# Side-chain swaps in a minibinder against a Prevotellaceae RNA polymerase sigma subunit

The binder covered a surface formed by two stretches of the target, an RNA polymerase sigma subunit from Prevotellaceae, or possibly one domain of it. One stretch presented adjacent leucines where a helix gave way to a loop, and the other a methionine beside positively charged side chains. All structures were predicted, and every change in binding was a model's assessment of them, not a measurement.

Target sequence: MDKLSRQLSNYLRLISQSRLLFSESDKANIDILLTMLGEIDKDIIASFYGILDYRHMPLSALADKYHVTTTVIQNIIHKDLHKLSITPEWQMLYERLSPMVKKRLINDET

Starting binder, 88 residues: NKSEEEEEEEEKLLKELISIFEIFEEGFQEIIKSGEVTEDSFDLLSEMEQVLKRIEEEEKERGGFSEEQQIVLKKIKNLLKIAKKFLQ

Two binder helices faced this surface. Their Ile20, Ile23, Phe24, Leu44, Val51 and Ile55 met the target's hydrophobic Leu20, Leu21 and Met100. Around them, the binder's Glu26, Glu30 and Glu58 formed salt bridges with the target's Arg104, Lys103 and Arg19, respectively.

## Step 1: F24I and R54L

Together, F24I in helix 1 and R54L in helix 2 were predicted to weaken binding greatly. The binder's Phe24 had rested against target Leu21 and Met100, while its Arg54 had hydrogen-bonded to the backbone of target Leu20 and Leu21. The variant could not be placed reliably. Losing either the aromatic ring or the hydrogen-bond donor could have been responsible, and the starting design remained the current lead.

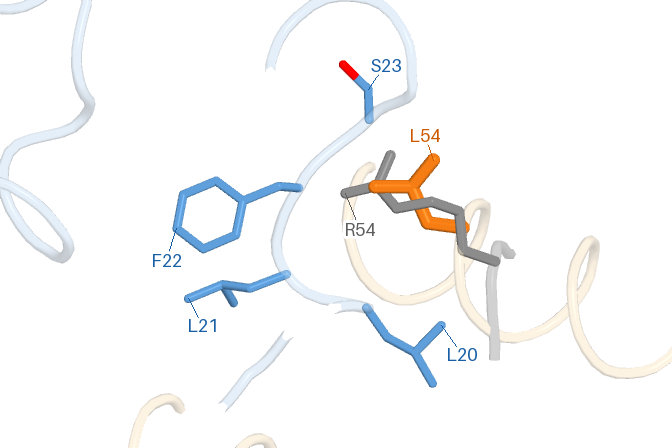
R54L is shown with the old side chain in gray, the new one in orange, and target Leu20, Leu21, Phe22 and Ser23 in blue. These views use one predicted model apiece and draw its polar contacts as dashes; the text goes by what most predictions agree on, which may be fewer bonds.

## Step 2: E26V and R54H

With E26V and R54H, computed binding went down sharply, and both were discarded. Valine could not reproduce the salt bridge from binder Glu26 to target Arg104, and histidine was probably too short to reach the backbone that arginine had bound. No dependable complex emerged, and the two effects could not be separated.

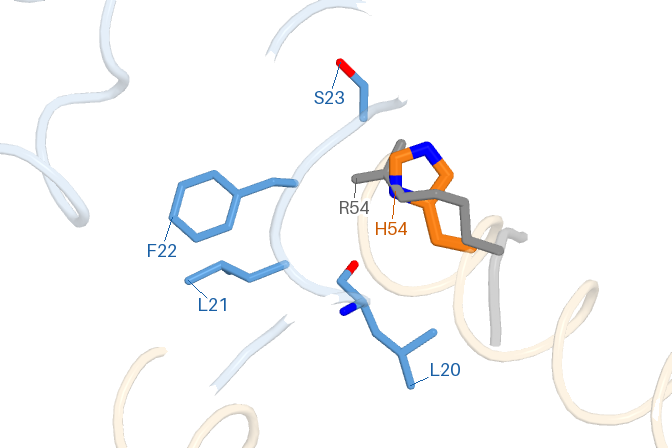
R54H is shown beside target Leu20, Leu21, Phe22 and Ser23.

## Step 3: I55A

The helix 2 swap I55A made the design less likely to bind, by the model, and was not kept. The binder's Ile55 had leaned on target Leu20. Alanine's lone methyl group probably left that leucine less covered, although the variant's position was too uncertain to confirm this.

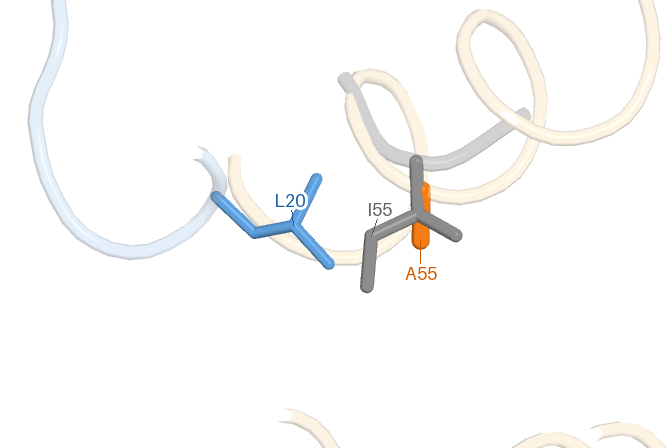
I55A is shown with target Leu20.

## Step 4: E16Q and E30D

Predicted binding was stronger with E16Q and E30D, both in helix 1, and this design became the current lead. The binder's Glu16 had only grazed target Gln17, Arg19 and Leu20. Gln16 settled against target Ser18 and Leu20 and hydrogen-bonded to the backbone of Arg19 and Leu20. Unlike glutamate, glutamine can donate hydrogen bonds, which suits the carbonyls exposed at a helix end.

The binder's Asp30 preserved the salt bridge to target Lys103. The contacts therefore pointed toward Gln16, but neither swap was tested alone.

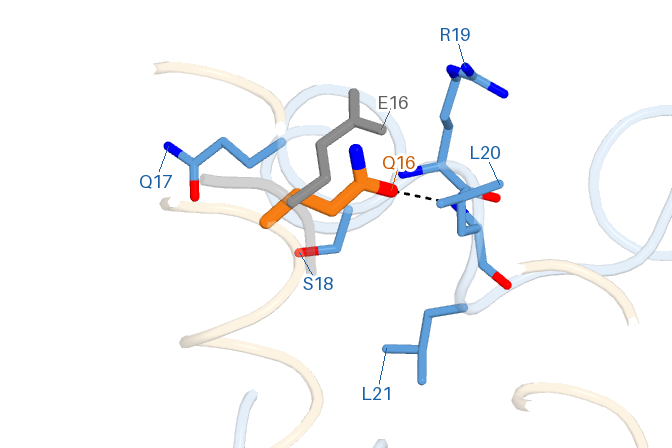
E16Q is shown along the target stretch from Gln17 to Leu21.

## Step 5: I20F

The I20F variant was expected to be a much weaker binder and was set aside. The binder's Ile20, in helix 1, had sat against target Leu20, and with phenylalanine there the model found no convincing arrangement. The ring was plausibly too bulky for the space, despite being hydrophobic.

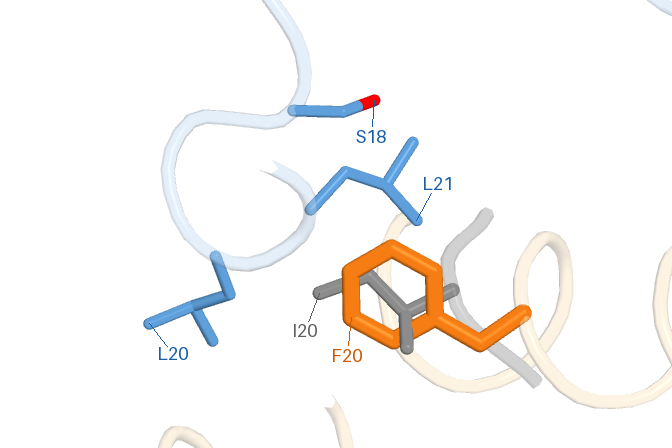
I20F is shown near target Ser18, Leu20 and Leu21.

## Step 6: L44Y

L44Y in helix 2 left computed binding essentially unchanged, so the current lead stood. Tyrosine lay against target Met100 just as leucine had. The position apparently had room for a ring, but the added hydroxyl found no evident partner.

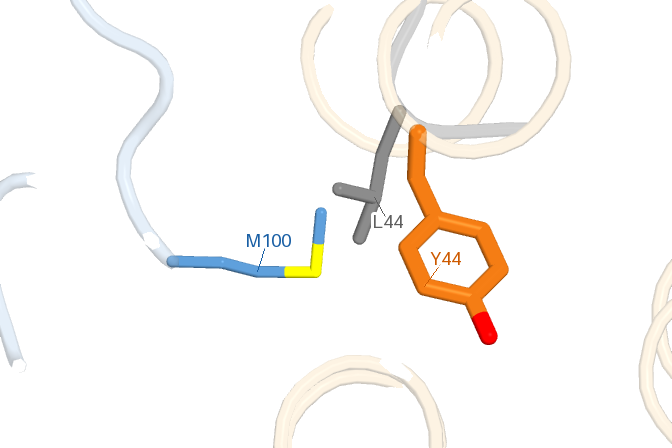
L44Y is shown next to target Met100.

## Step 7: I23F and S41D

Combining I23F in helix 1 with S41D in helix 2 was predicted to weaken binding, and the pair was dropped. The binder's Ile23 had contacted target Met100 and Arg104, and Phe23 also reached target Leu14, Leu21 and Val101. Binder position 41 had no lasting contact in either form.

Elsewhere, binder Ile20 gained target Leu21, but binder Phe24 lost target Met100, and binder Glu26 lost a salt bridge to target Lys103. The ring may have displaced its neighbours, though an indirect cost from the aspartate was also possible.

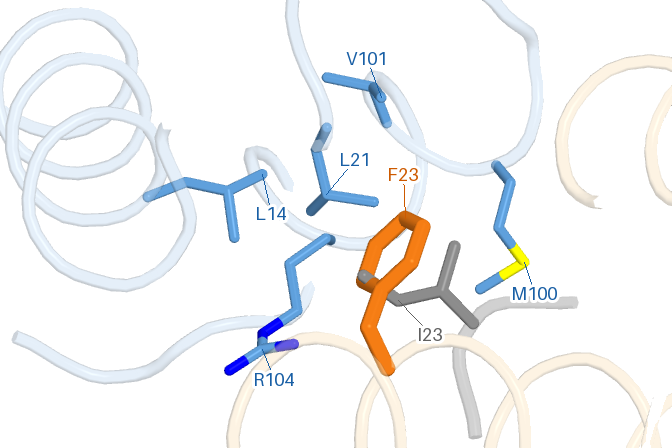
I23F is shown among target Leu14, Leu21, Met100, Val101 and Arg104.

## Step 8: R54M

On its own, R54M made predicted binding far weaker, and arginine was retained. In the current lead, Arg54 hydrogen-bonded to the backbone of target Leu20, Leu21 and Phe22 and lay along Phe22 and Ser23. Methionine is long and flexible but lacks arginine's donor groups, and the variant had no well-defined bound position. This suggested that the backbone bonds mattered, and that their loss had also contributed in steps 1 and 2.

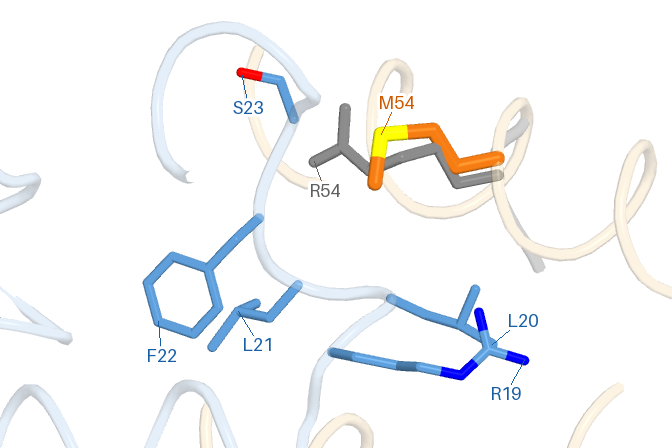
R54M is shown with the target stretch from Arg19 to Ser23.

## Step 9: I20V

Computed binding went down with I20V, which was not carried forward. Valine kept the contact with target Leu20 and added Leu21, and binder Gln16, Leu17 and Ile23 also gained packing. However, binder Gln16 lost its hydrogen bond to the target's Leu20 backbone, and binder Arg54 lost those to Leu20 and Phe22. The smaller side chain may have let the binder shift, trading polar bonds for less useful contacts.

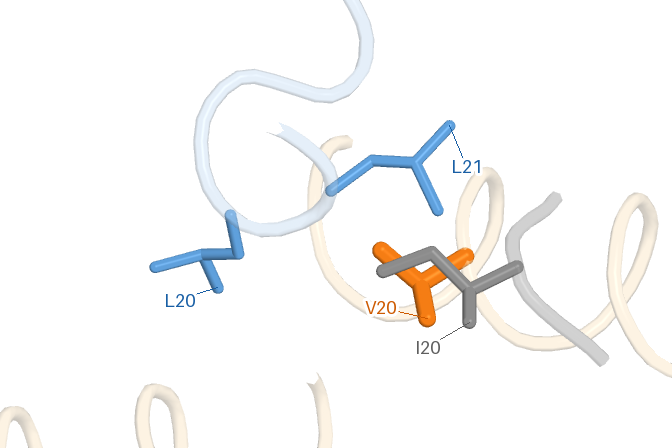
I20V is shown beside target Leu20 and Leu21.

## Step 10: I23F and I55L

By the model, a design carrying I23F and I55L was far less likely to bind, and the current lead was unchanged. The binder's Phe23 touched target Leu21, Met100 and Val101, whereas isoleucine had touched Met100 and Arg104. Its Leu55 still met target Leu20. These modest differences did not explain so large a drop.

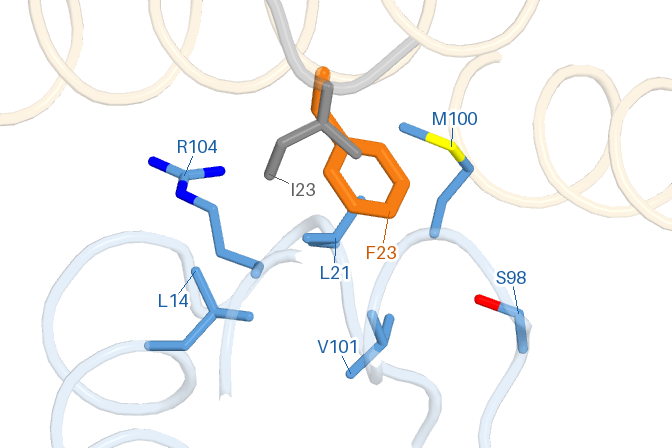
I23F is shown with target Leu14, Leu21, Ser98, Met100, Val101 and Arg104.

## Step 11: N1H, S19N, I23F and E47H

The combination of N1H, S19N, I23F and E47H was predicted to strengthen binding, and all four entered the current lead. In helix 2, Glu47 had hydrogen-bonded to target Ser98, whereas His47 bonded to the backbone of target Leu21. The binder's Phe23 added target Leu21 while keeping Met100 and Arg104. Its Asn19 brushed target Gln17 and Ser18, where serine had brushed Ser18 and Arg104, and its first residue still made no steady contact.

Binder Gln16 and Ile20 gained contacts with target Arg19 and Leu21, respectively, while binder Phe24, Arg54 and Glu58 lost their packing against target Met100, Ser23 and Leu20. Since Phe23 had also appeared in two unfavorable pairs, its value may have depended on its companions. No single swap could be credited.

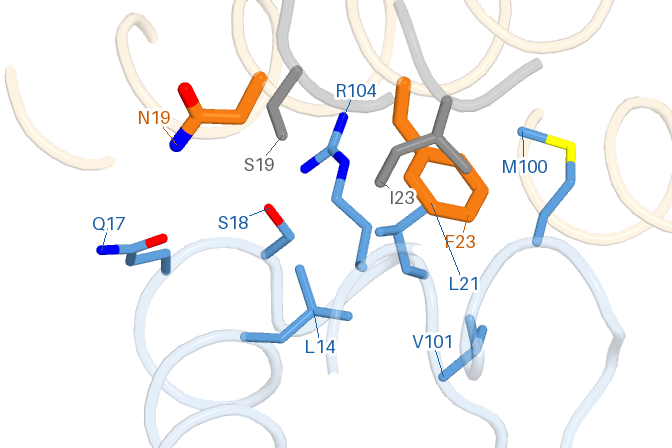
I23F and S19N are shown with target Leu14, Gln17, Ser18, Leu21, Met100, Val101 and Arg104.

## Step 12: F28Y

Predicted binding stayed about level after F28Y in helix 1, and the swap was not adopted. Neither ring engaged the target consistently, which probably explained the indifference to a hydroxyl. A new contact between binder Glu26 and target Met100 brought no apparent benefit.

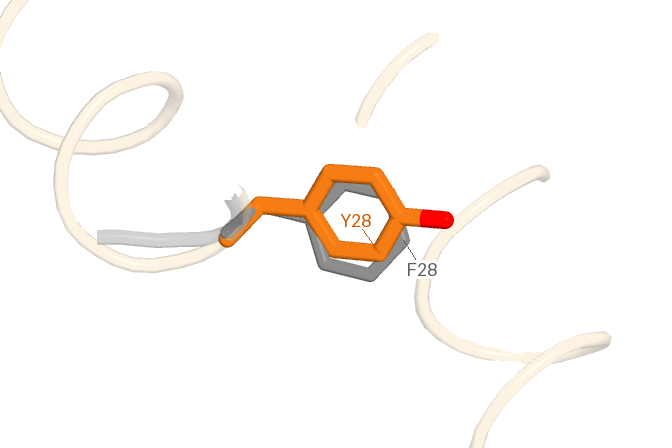
F28Y is shown with no target residue near enough to be drawn.

## Step 13: I55M

I55M made no appreciable difference to computed binding, so isoleucine stayed. Methionine only skimmed target Leu20, but binder Ile20, His47 and Arg54 picked up contacts with target Ser18, Leu21 and Ser23, respectively. These gains may have offset the looser fit.

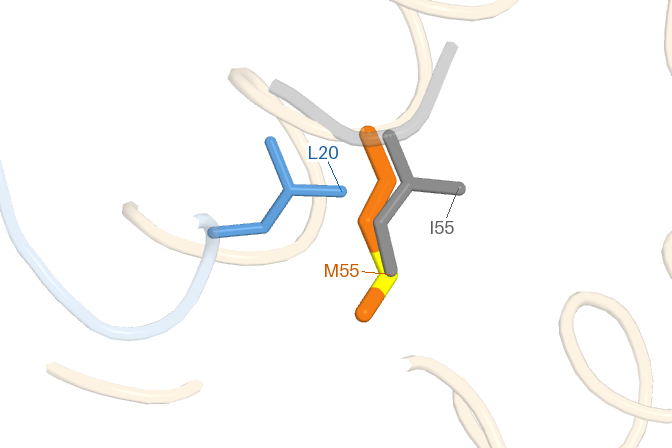
I55M is shown beside target Leu20.

## Step 14: I20T

With I20T, the design was expected to be a stronger binder, and it became the current lead. Threonine made only faint contact with target Leu20 and Leu21, where isoleucine had fitted closely. The gains lay nearby: binder Leu17 met target Leu20, and binder Gln16 exchanged its hydrogen bond to the target's Leu20 backbone for bonds to the backbone of Ser16 and Gln17.

Size alone could not account for this, because the similarly sized valine had lowered predicted binding. Threonine's polarity, or the swaps acquired in step 11, may have allowed helix 1 to settle differently.

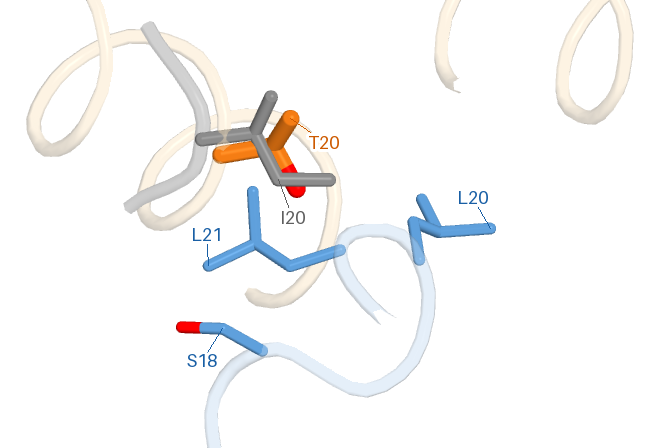
I20T is shown near target Ser18, Leu20 and Leu21.

## Step 15: L13F, L17P, F23D and V51T

Computed binding fell steeply with L13F, L17P, F23D and V51T, and none was kept. Binder Leu13 had been at the fringe of target Arg19, while binder Leu17 had covered target Leu20, and binder Val51 both Leu20 and Leu21. The binder's Phe23 had spanned target Leu21, Met100, Val101 and Arg104.

The variant yielded no trustworthy complex. Proline could have disrupted helix 1, and aspartate and threonine put polar groups at hydrophobic contact positions, but their individual costs were unresolved.

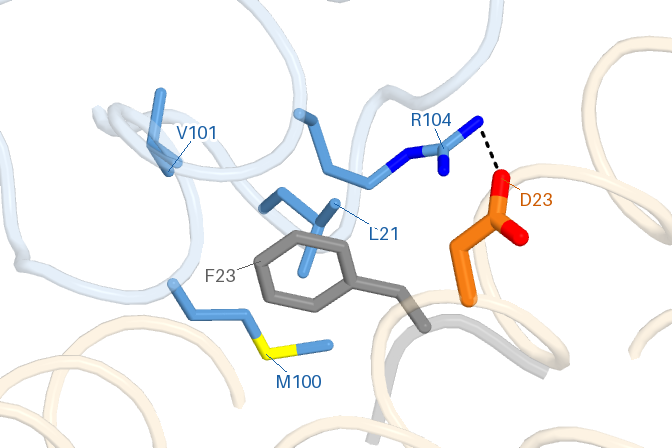
F23D is shown among target Leu21, Met100, Val101 and Arg104.

## Step 16: V51A

V51A in helix 2 gave weaker predicted binding, and valine was retained. Alanine scarcely reached target Leu20 and no longer met Leu21. Binder His47 also lost its packing against target Leu21, although binder Arg54 gained some against Phe22. Valine's branches appeared to fill space over the leucine pair that alanine could not.

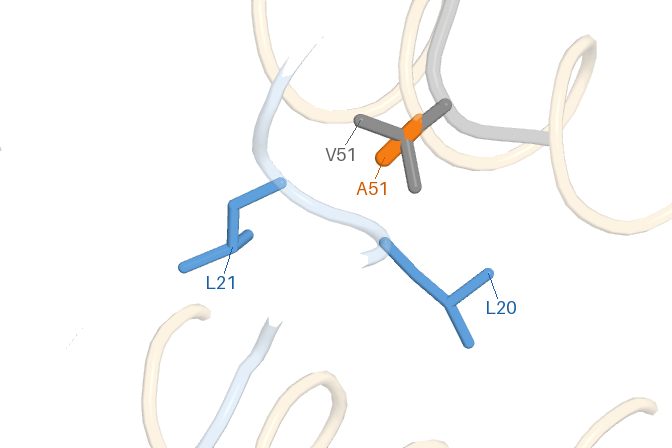
V51A is shown with target Leu20 and Leu21.

## Step 17: D40L

After D40L in helix 2, the design was about as likely to bind as before, by the model, and the current lead stood. Aspartate and leucine both rested on target Pro99, suggesting that this contact was insensitive to charge.

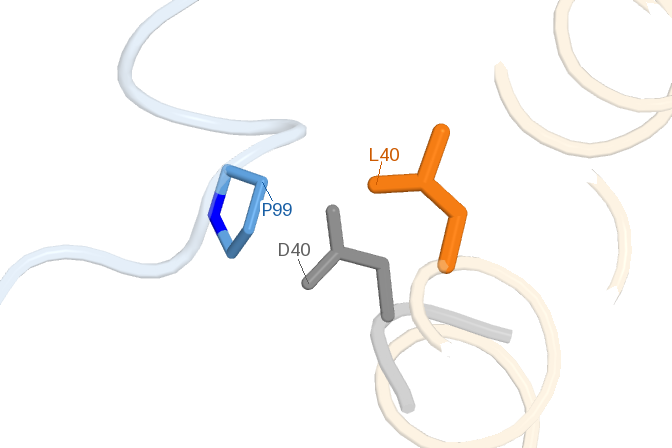
D40L is shown next to target Pro99.

## The final design

The best design overall came from step 14 and carried N1H, E16Q, S19N, I20T, I23F, E30D and E47H. It was expected to be a far stronger binder than the starting design, and its interface was predicted with confidence.

Final sequence: HKSEEEEEEEEKLLKQLINTFEFFEEGFQDIIKSGEVTEDSFDLLSHMEQVLKRIEEEEKERGGFSEEQQIVLKKIKNLLKIAKKFLQ

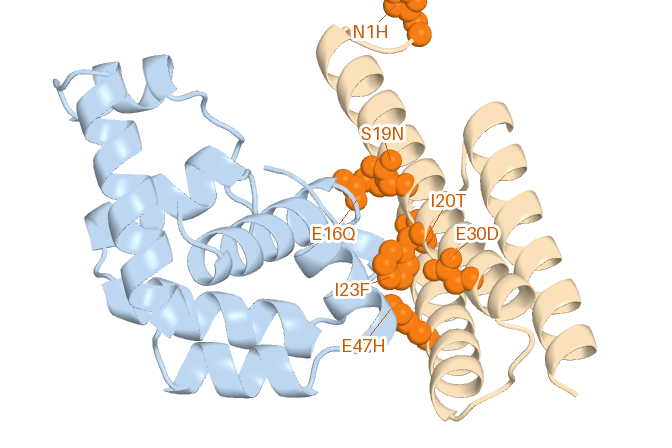
The whole final complex is shown with the target in pale blue, the binder in pale orange, and side chains that differ from the start as orange spheres.

## What the predictions favored

The predictions favored hydrogen bonds to the target's backbone from Ser16 to Leu21, supplied by binder Gln16, Asn19, His47 and Arg54. The evidence was clearest for Arg54, since every variant lacking it had far weaker computed binding. The other three arrived in combined swaps.

They also favored hydrophobic cover over target Leu20 and Leu21 from binder Leu17, Phe24, Val51 and Ile55. The binder's Phe23 bridged to target Met100, though it accompanied a gain in only one combination. At binder position 20, threonine was preferred to isoleucine in the later design, while valine and especially phenylalanine fared poorly in the earlier one. Acidic side chains at binder positions 26, 30 and 58 complemented target Arg104, Lys103 and Arg19, although their contributions were never isolated.

The swaps tried at binder positions 28, 40 and 44 mattered little. The changes to avoid in the binder, by the model, were removing Arg54, adding bulk at position 20, trimming positions 51 or 55 to alanine and, less certainly, placing proline within helix 1 or a charge at position 23.